Side-chain swaps in a nanobody designed against a DUF952 protein

The target is the DUF952 domain-containing protein of Waddlia chondrophila, or possibly one domain of it: MRNKMTPQYLYKILPVENWKKSRGMDSAKLTDADQDFIHFAREDQLDRIVGKYWDKVPEYVILKIDIAKLPGKLIFEANPGGENKYYHLYGGSIPLEAVIESKIIKK

The starting nanobody, numbered sequentially along its chain, is: QVQLQESGGGLVQPGGSLRLSCAASGTSTGLIGMGWYRQAPGKERELVASIGILGRINYAESVEGRFTISRDNVKNTLYLQMNSLKPEDTAMYYCRDNINGSWGQGTQVTVSS

In silico complex, binder last:
Amino acid sequence: MRNKMTPQYLYKILPVENWKKSRGMDSAKLTDADQDFIHFAREDQLDRIVGKYWDKVPEYVILKIDIAKLPGKLIFEANPGGENKYYHLYGGSIPLEAVIESKIIKK
Amino acid sequence: QVQLQESGGGLVQPGGSLRLSCAASGTSTGLIGMGWYRQAPGKERELVASIGILGRINYAESVEGRFTISRDNVKNTLYLQMNSLKPEDTAMYYCRDNINGSWGQGTQVTVSS
Repeated sequence: MRNKMTPQYLYKILPVENWKKSRGMDSAKLTDADQDFIHFAREDQLDRIVGKYWDKVPEYVILKIDIAKLPGKLIFEANPGGENKYYHLYGGSIPLEAVIESKIIKK
Repeated sequence: QVQLQESGGGLVQPGGSLRLSCAASGTSTGLIGMGWYRQAPGKERELVASIGILGRINYAESVEGRFTISRDNVKNTLYLQMNSLKPEDTAMYYCRDNINGSWGQGTQVTVSS
């Protein structure tokens, strides 16, 4: 029976500058928002996240991530103080080999 | 400020076709991150078709193969082409900007013999 709660792909939104700097690294350069655990989105959560956090940002990148290539532990839980659940990655990173696709969004 | 105005609804016989239009202004990402929803009397509002921020198109199972969502960025208009209409497609149809949560006023579609 297939596990319908764990998708094969998750998504990460970064400032374009962070993504550009990642080229010289083994893993994606994250922001301070991910210092305790890495925040991911399902595809169906992207529109809301963009509207809430990225609407005033003129340019950003959306990364498609193969979760099979992620080190660490992935937990589906609410953000601190929130009610909506998101995937969080504890004790891990986003290796560049896990990034399957990237799409820059410009206003 | 996002403003959405639907049009193109009406009365049609089973098997007929309609094209709904949603004229949009003030959207931050063009005509992506948007969708069509419908609400029949006594039922919850449900997704019909959407174009996500990544450009992926999704359809409700009940309309797949019969409905087509599309966009015209020159006219800033989102479309829903509805073919092979059935009585169960009768509903108020709404355009939504899923990024900021804005709704249009709706346009009525009635499929009856």

All structures and binding outcomes here are computational estimates, and none has been measured.

The first candidate changes the nanobody's isoleucine 53, in CDR2, to histidine. In the starting design, our initial baseline, Ile53 rests against the target's Leu46, Val50 and Ile62, and its backbone forms a hydrogen bond with the target's Asp47. The swap is predicted to be very harmful, and the complex cannot be modelled reliably. A flat, polar ring is probably a poor substitute for a branched hydrocarbon on this nonpolar patch. Isoleucine stays.

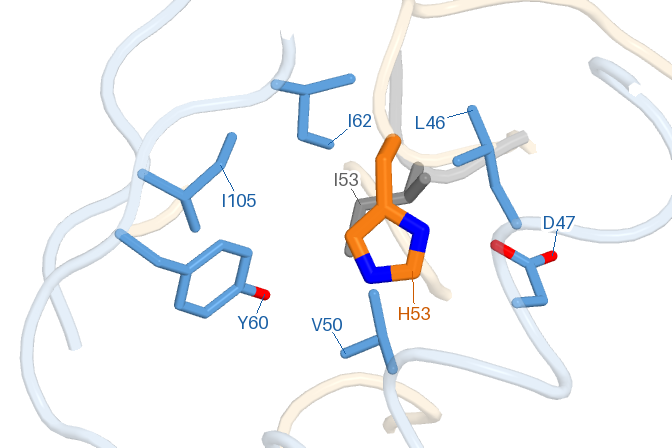
Isoleucine 53 to histidine near the target's Leu46, Asp47, Val50 and Ile62, with the old side chain gray, the new one orange and target residues blue. In every panel, a dashed line is a polar contact in that particular model; the discussion ignores those that don't recur across predictions.

Next, in CDR3, comes asparagine 98 to tyrosine. The asparagine lies against Asp47, on a helix of the target. This swap is predicted to be harmful, and it yields no trustworthy binding arrangement to inspect. Tyrosine may simply need more room than there is beside the helix. The baseline is unchanged.

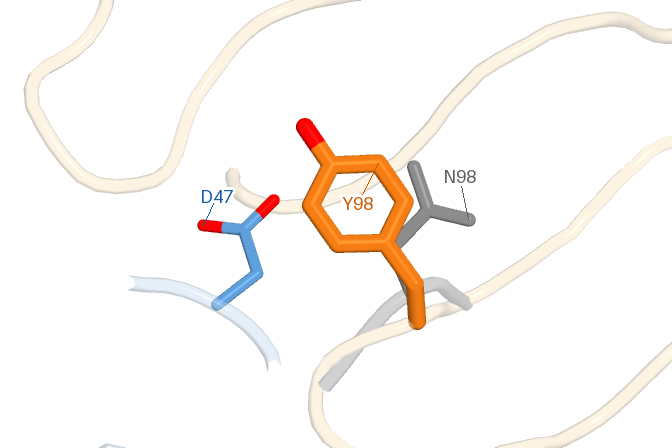
Asparagine 98 to tyrosine, overlaid on the baseline's pose, with the target's Asp47.

Threonine 29 to aspartate puts a negative charge in CDR1, at a residue that has no consistent contact with the target. The prediction is that this is harmful, with the nanobody's placement becoming uncertain. The contacts offer no explanation, and threonine is retained.

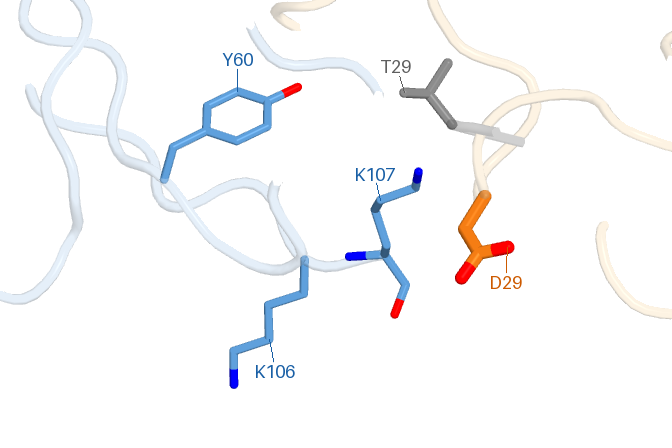
Threonine 29 to aspartate, with the target's Tyr60, Lys106 and Lys107.

Back in CDR2, we take glycine 52 to glutamine. The glycine only grazes the target's Asp47. Adding this side chain is predicted to be helpful. Gln52 makes light contact with the target's Glu43, Asp44 and Asp47, while the nanobody's Leu54 loses its contact with the target's Glu43 and its Ile99 moves off the target's Gly51. A flexible, neutral amide plausibly suits this acidic surface, since it is polar without bringing more negative charge. The new contacts are faint, however, so that explanation is tentative. This candidate becomes the baseline.

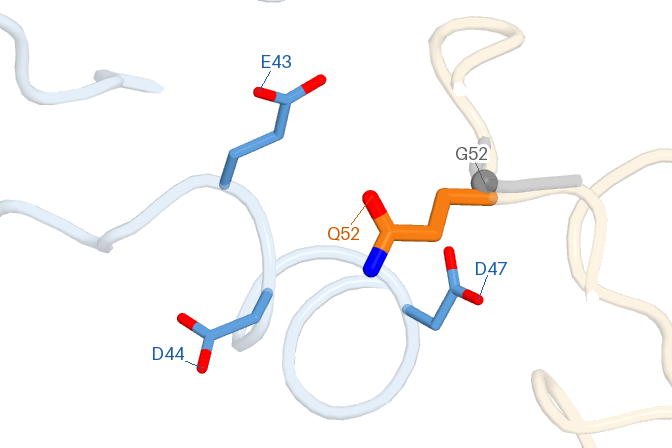
Glycine 52 to glutamine beside the target's Glu43, Asp44 and Asp47.

Two residues along, leucine 54 to valine shortens a CDR2 side chain that nestles against the target's Tyr11, Leu46 and Ile62. The shorter residue is predicted to be harmful. Val54 keeps those partners and adds the target's Glu43, and the neighboring Ile53 gains contact with the target's Asp47 and Ile105. Touching more residues does not guarantee a better fit: valine may fill this largely hydrophobic site less completely than leucine does. We keep Leu54.

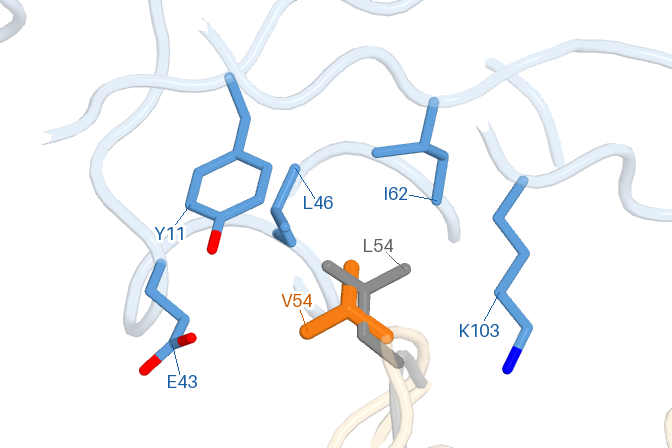
Leucine 54 to valine among the target's Tyr11, Glu43, Leu46, Ile62 and Lys103.

Now consider asparagine 100 to arginine, at a CDR3 position with no lasting hold on the target. This change is predicted to be helpful. Arg100 lies against Asp55, in a loop of the target, and forms a salt bridge with it. The arginine also comes close to the like charge of the target's Lys107, and the nanobody's Ser28 no longer rests against that lysine. The new charge pair, made possible by a longer side chain, appears to outweigh these costs. Arg100 joins Gln52 in the baseline.

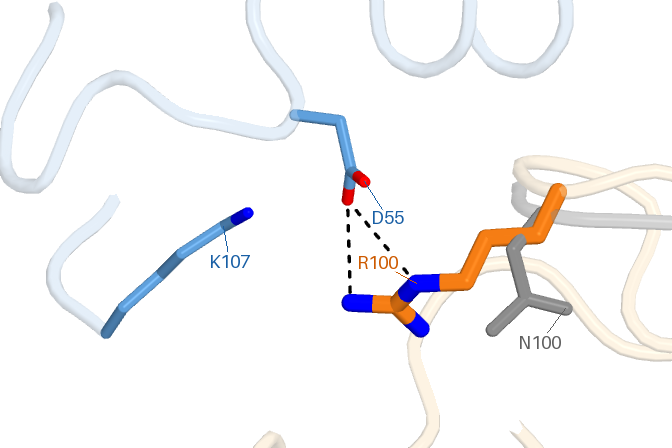
Asparagine 100 to arginine, with the target's Asp55 and Lys107.

Isoleucine 32 to leucine moves a branch point in a CDR1 side chain that does not regularly meet the target. The swap is predicted to be helpful. Leu32 brushes the target's Tyr60 and Ile105, and the nanobody's Thr29 now settles against the target's Lys107. Leucine branches farther from the backbone, which may let it reach those hydrophobic strand residues or let the loop sit a little differently. The baseline now carries Leu32 as well.

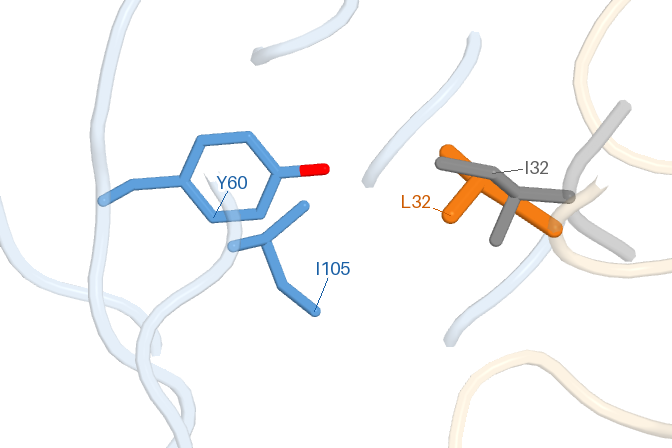
Leucine in place of isoleucine 32, near the target's Tyr60 and Ile105.

The adjacent CDR1 swap is glycine 33 to aspartate, where the glycine makes only glancing contact with the target's Asp47. It is predicted to be severely harmful, and no dependable model of the complex emerges. There may be no space for a side chain here, and a carboxylate so near Asp47 would add charge repulsion to the crowding. Glycine remains.

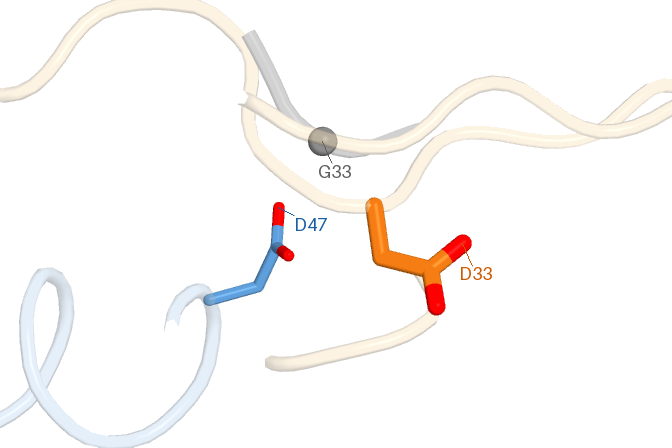
Glycine 33 to aspartate, with the target's Asp47.

We return to CDR2 for isoleucine 53 to leucine. In the current baseline, Ile53 fits against the target's Leu46, Asp47, Val50 and Ile62, with its backbone hydrogen bond to Asp47. The swap is predicted to be very harmful. Leu53 preserves the hydrogen bond and the contact with Val50 but loses the rest of its packing, and the nanobody's Leu54 parts from the target's Lys103. These two amino acids are isomers of similar hydrophobicity, so the site seems to select for shape. Ile53 is kept.

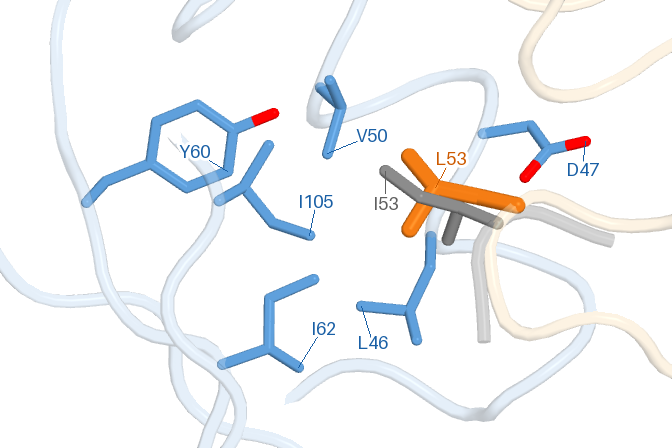
Isoleucine 53 to leucine, with the target's Leu46, Asp47, Val50 and Ile62.

Isoleucine 53 to arginine replaces the same residue, seated on the target's Leu46, Val50 and Ile62 beside Asp47, with a long, positive one. This too is predicted to be strongly harmful, leaving the binding mode unresolved. Although arginine could in principle pair with an aspartate, it probably cannot reproduce isoleucine's compact fit, and burying its charge among nonpolar groups would be costly. The baseline stands.

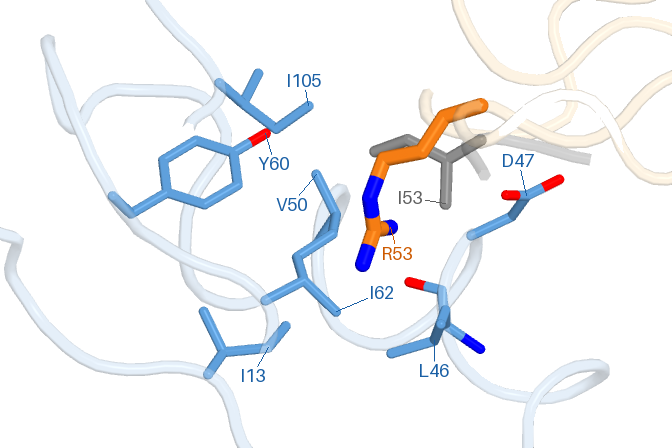
Isoleucine 53 to arginine, overlaid on the baseline's pose, with the target's Leu46, Asp47, Val50 and Ile62.

In CDR3, isoleucine 99 to tyrosine alters a residue that leans on the target's Asp47 and Val50. The larger side chain is predicted to be highly harmful, and the nanobody finds no convincing position on the target. Isoleucine presumably lies snugly along the helix, where a long, rigid ring could hold the two surfaces apart. Ile99 stays.

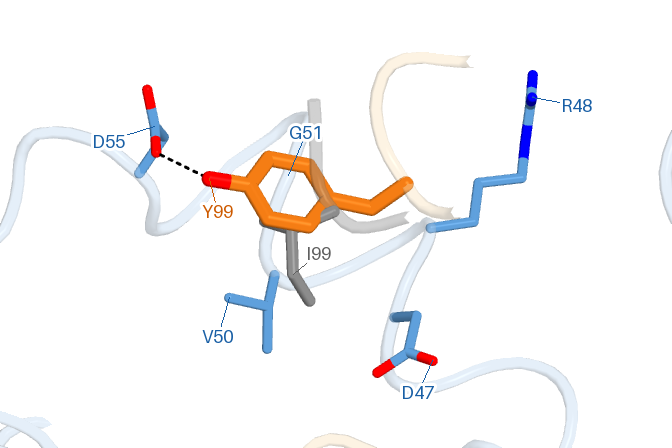
Isoleucine 99 to tyrosine, with the target's Asp47, Arg48, Val50, Gly51 and Asp55.

Glycine 33 to serine places a small, uncharged side chain at the CDR1 position that just skims the target's Asp47. The swap is predicted to be very harmful. Ser33 does form a hydrogen bond with Asp47, but the nanobody's Ile53 loses its backbone bond to that same residue. The nanobody's Arg56 and Thr29 also lose their packing against the target's Glu43 and Lys107, respectively. Together with the aspartate result, this suggests that even a small side chain disturbs the fit, and that a new hydrogen bond can cost more than it brings. We keep glycine.

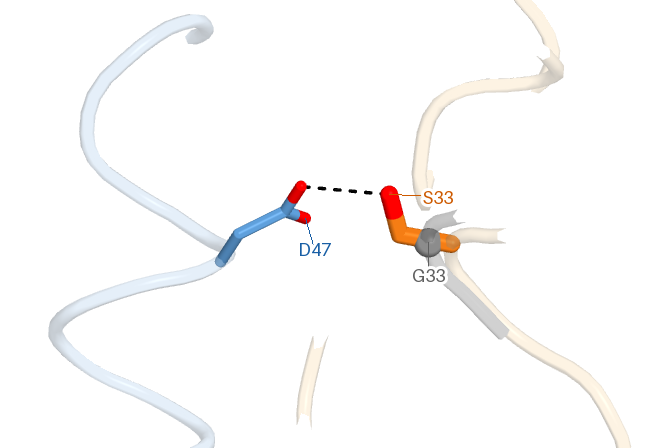
Glycine 33 to serine next to the target's Asp47.

With isoleucine 53 to phenylalanine, an aromatic hydrocarbon takes the place of the side chain that meets the target's Leu46, Asp47, Val50 and Ile62. The prediction is again that the swap is very harmful, with no reliable bound structure. Phenylalanine is amply hydrophobic, so, as with leucine, the likely problem is geometry. Ile53 remains in the baseline.

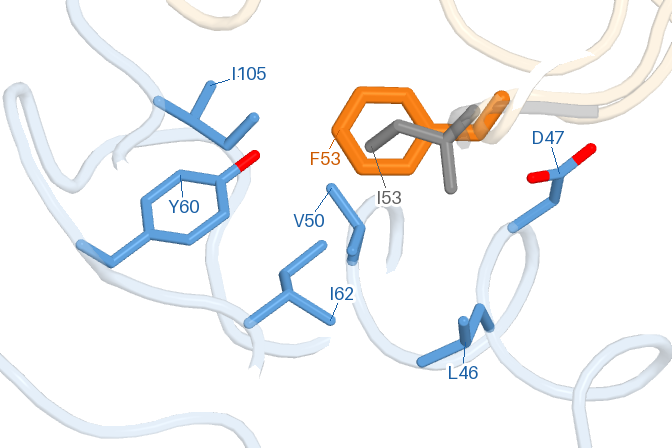
Isoleucine 53 to phenylalanine, with the target's Leu46, Asp47, Val50 and Ile62.

Glutamine 52 to phenylalanine revisits the CDR2 residue that lightly touches the target's Glu43, Asp44 and Asp47. This swap is predicted to be severely harmful. Phe52 retains only a faint contact with Asp47, and the nanobody's Leu54 loses the target's Lys103. A stiff, nonpolar ring is probably ill suited to a cluster of carboxylates, which suggests that glutamine's advantage over glycine involves more than added bulk. Gln52 is retained.

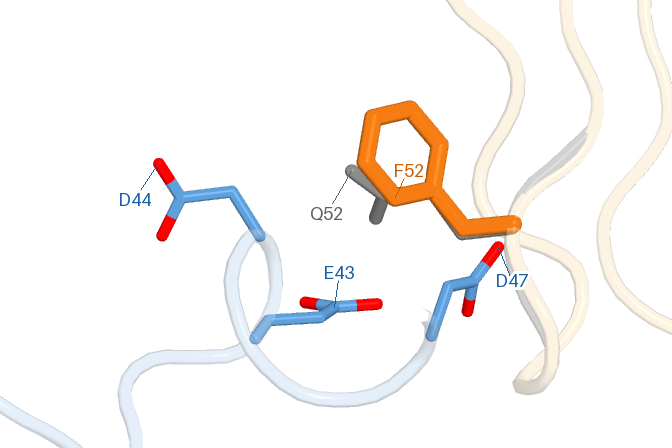
Glutamine 52 to phenylalanine beside the target's Glu43, Asp44 and Asp47.

In CDR1, serine 28 to proline restricts the backbone at a residue that now only brushes the target's Lys107. The swap is predicted to be harmless, leaving the design about where it was. Pro28 has no regular contact with the target, and the neighboring Thr29 also lets go of Lys107, so these contacts at the edge of the interface seem to matter little. With nothing gained, the baseline keeps serine.

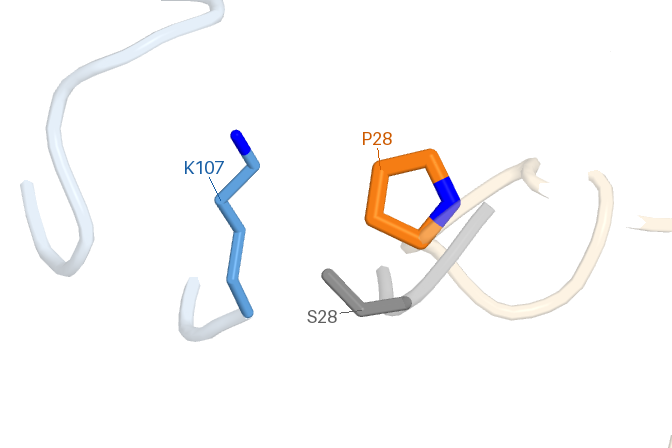
Serine 28 to proline, with the target's Lys107.

Leucine 54 to aspartate introduces a charge where the CDR2 leucine currently contacts the target's Tyr11, Leu46, Ile62 and Lys103. It is predicted to be very harmful, and the model cannot place the nanobody with confidence. Like valine, aspartate lacks leucine's reach, and it would also have to give up bound water to enter a mostly nonpolar site. The nearby lysine apparently does not compensate. Leucine stays.

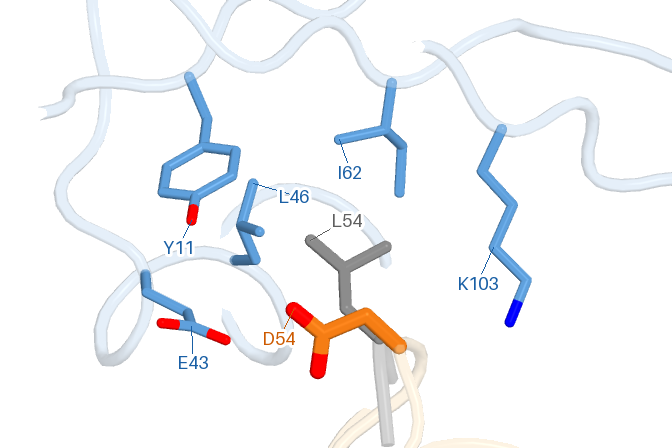
Leucine 54 to aspartate, overlaid on the baseline's pose, with the target's Tyr11, Glu43, Leu46, Ile62 and Lys103.

Arginine 100 to lysine exchanges one basic residue for another at CDR3's salt bridge with the target's Asp55. This is predicted to be harmless, with no clear gain or loss. Lys100 maintains both the packing and the salt bridge, although the nanobody's Thr29 slips away from the target's Lys107. What seems to count is a positive charge on a side chain long enough to reach Asp55. Arg100 remains in the baseline.

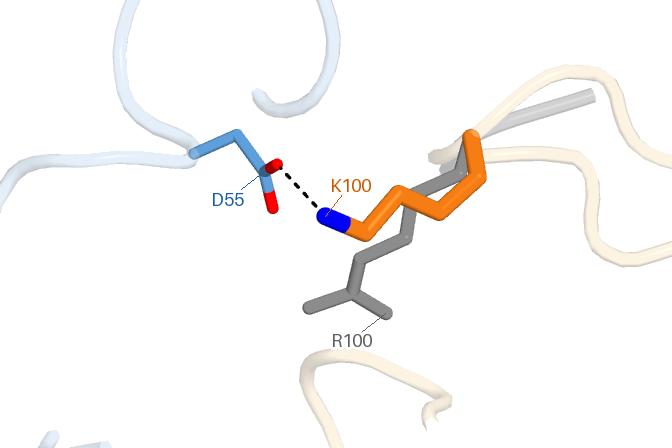
Arginine 100 to lysine, with the target's Asp55.

Asparagine 98 to tyrosine now recurs on a baseline containing Leu32, Gln52 and Arg100, in which the CDR3 asparagine only grazes the target's Asp47. Here the swap is predicted to be very harmful, once more without a credible bound arrangement. The intervening changes do not appear to have made room for the ring, and asparagine is kept.

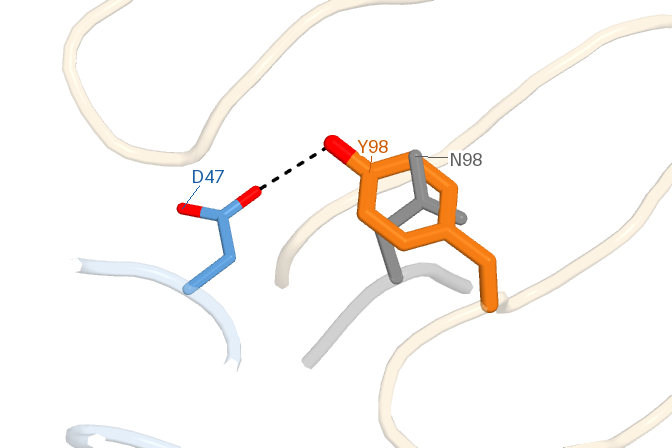
Tyrosine in place of asparagine 98, with the target's Asp47.

The best design overall combines glycine 52 to glutamine, asparagine 100 to arginine and isoleucine 32 to leucine. It is predicted to bind far better than the starting nanobody, although confidence in its modelled interface is only moderate.

Its sequence is: QVQLQESGGGLVQPGGSLRLSCAASGTSTGLLGMGWYRQAPGKERELVASIQILGRINYAESVEGRFTISRDNVKNTLYLQMNSLKPEDTAMYYCRDNIRGSWGQGTQVTVSS

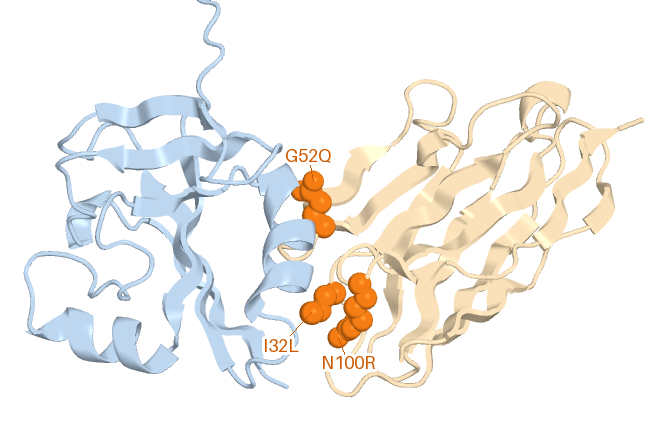
The whole final complex, with the target pale blue, the nanobody pale orange and the side chains that differ from the start as orange spheres.

For this target, the predictions favor a closely fitted hydrophobic center with suitable polar residues around it. The nanobody's Ile53 covers the target's Leu46, Val50 and Ile62 while its backbone bonds to Asp47, and no replacement tried, even leucine, is tolerated. The nanobody's Leu54 extends this center toward the target's Tyr11 and Lys103, apparently needing both its length and its nonpolar character. In CDR3, Ile99 supplies aliphatic contact with the target's Asp47 and Val50.

Around that center, the predictions favor arginine or lysine at nanobody position 100, opposite the target's Asp55, and glutamine at position 52, facing the target's acidic helix. Leucine is preferred to isoleucine at nanobody position 32, near the target's Tyr60 and Ile105. The nanobody's Arg56 forms a salt bridge with the target's Glu43, though no swap tests its contribution, while CDR1's contacts with the target's Lys107 look dispensable.

The nanobody changes the predictions disfavor are aromatic rings at positions 52, 53, 98 and 99, a charge at 53, a shorter side chain at 54, aspartate at 29, and even a small side chain at 33, where glycine seems to allow the close approach to the target's Asp47.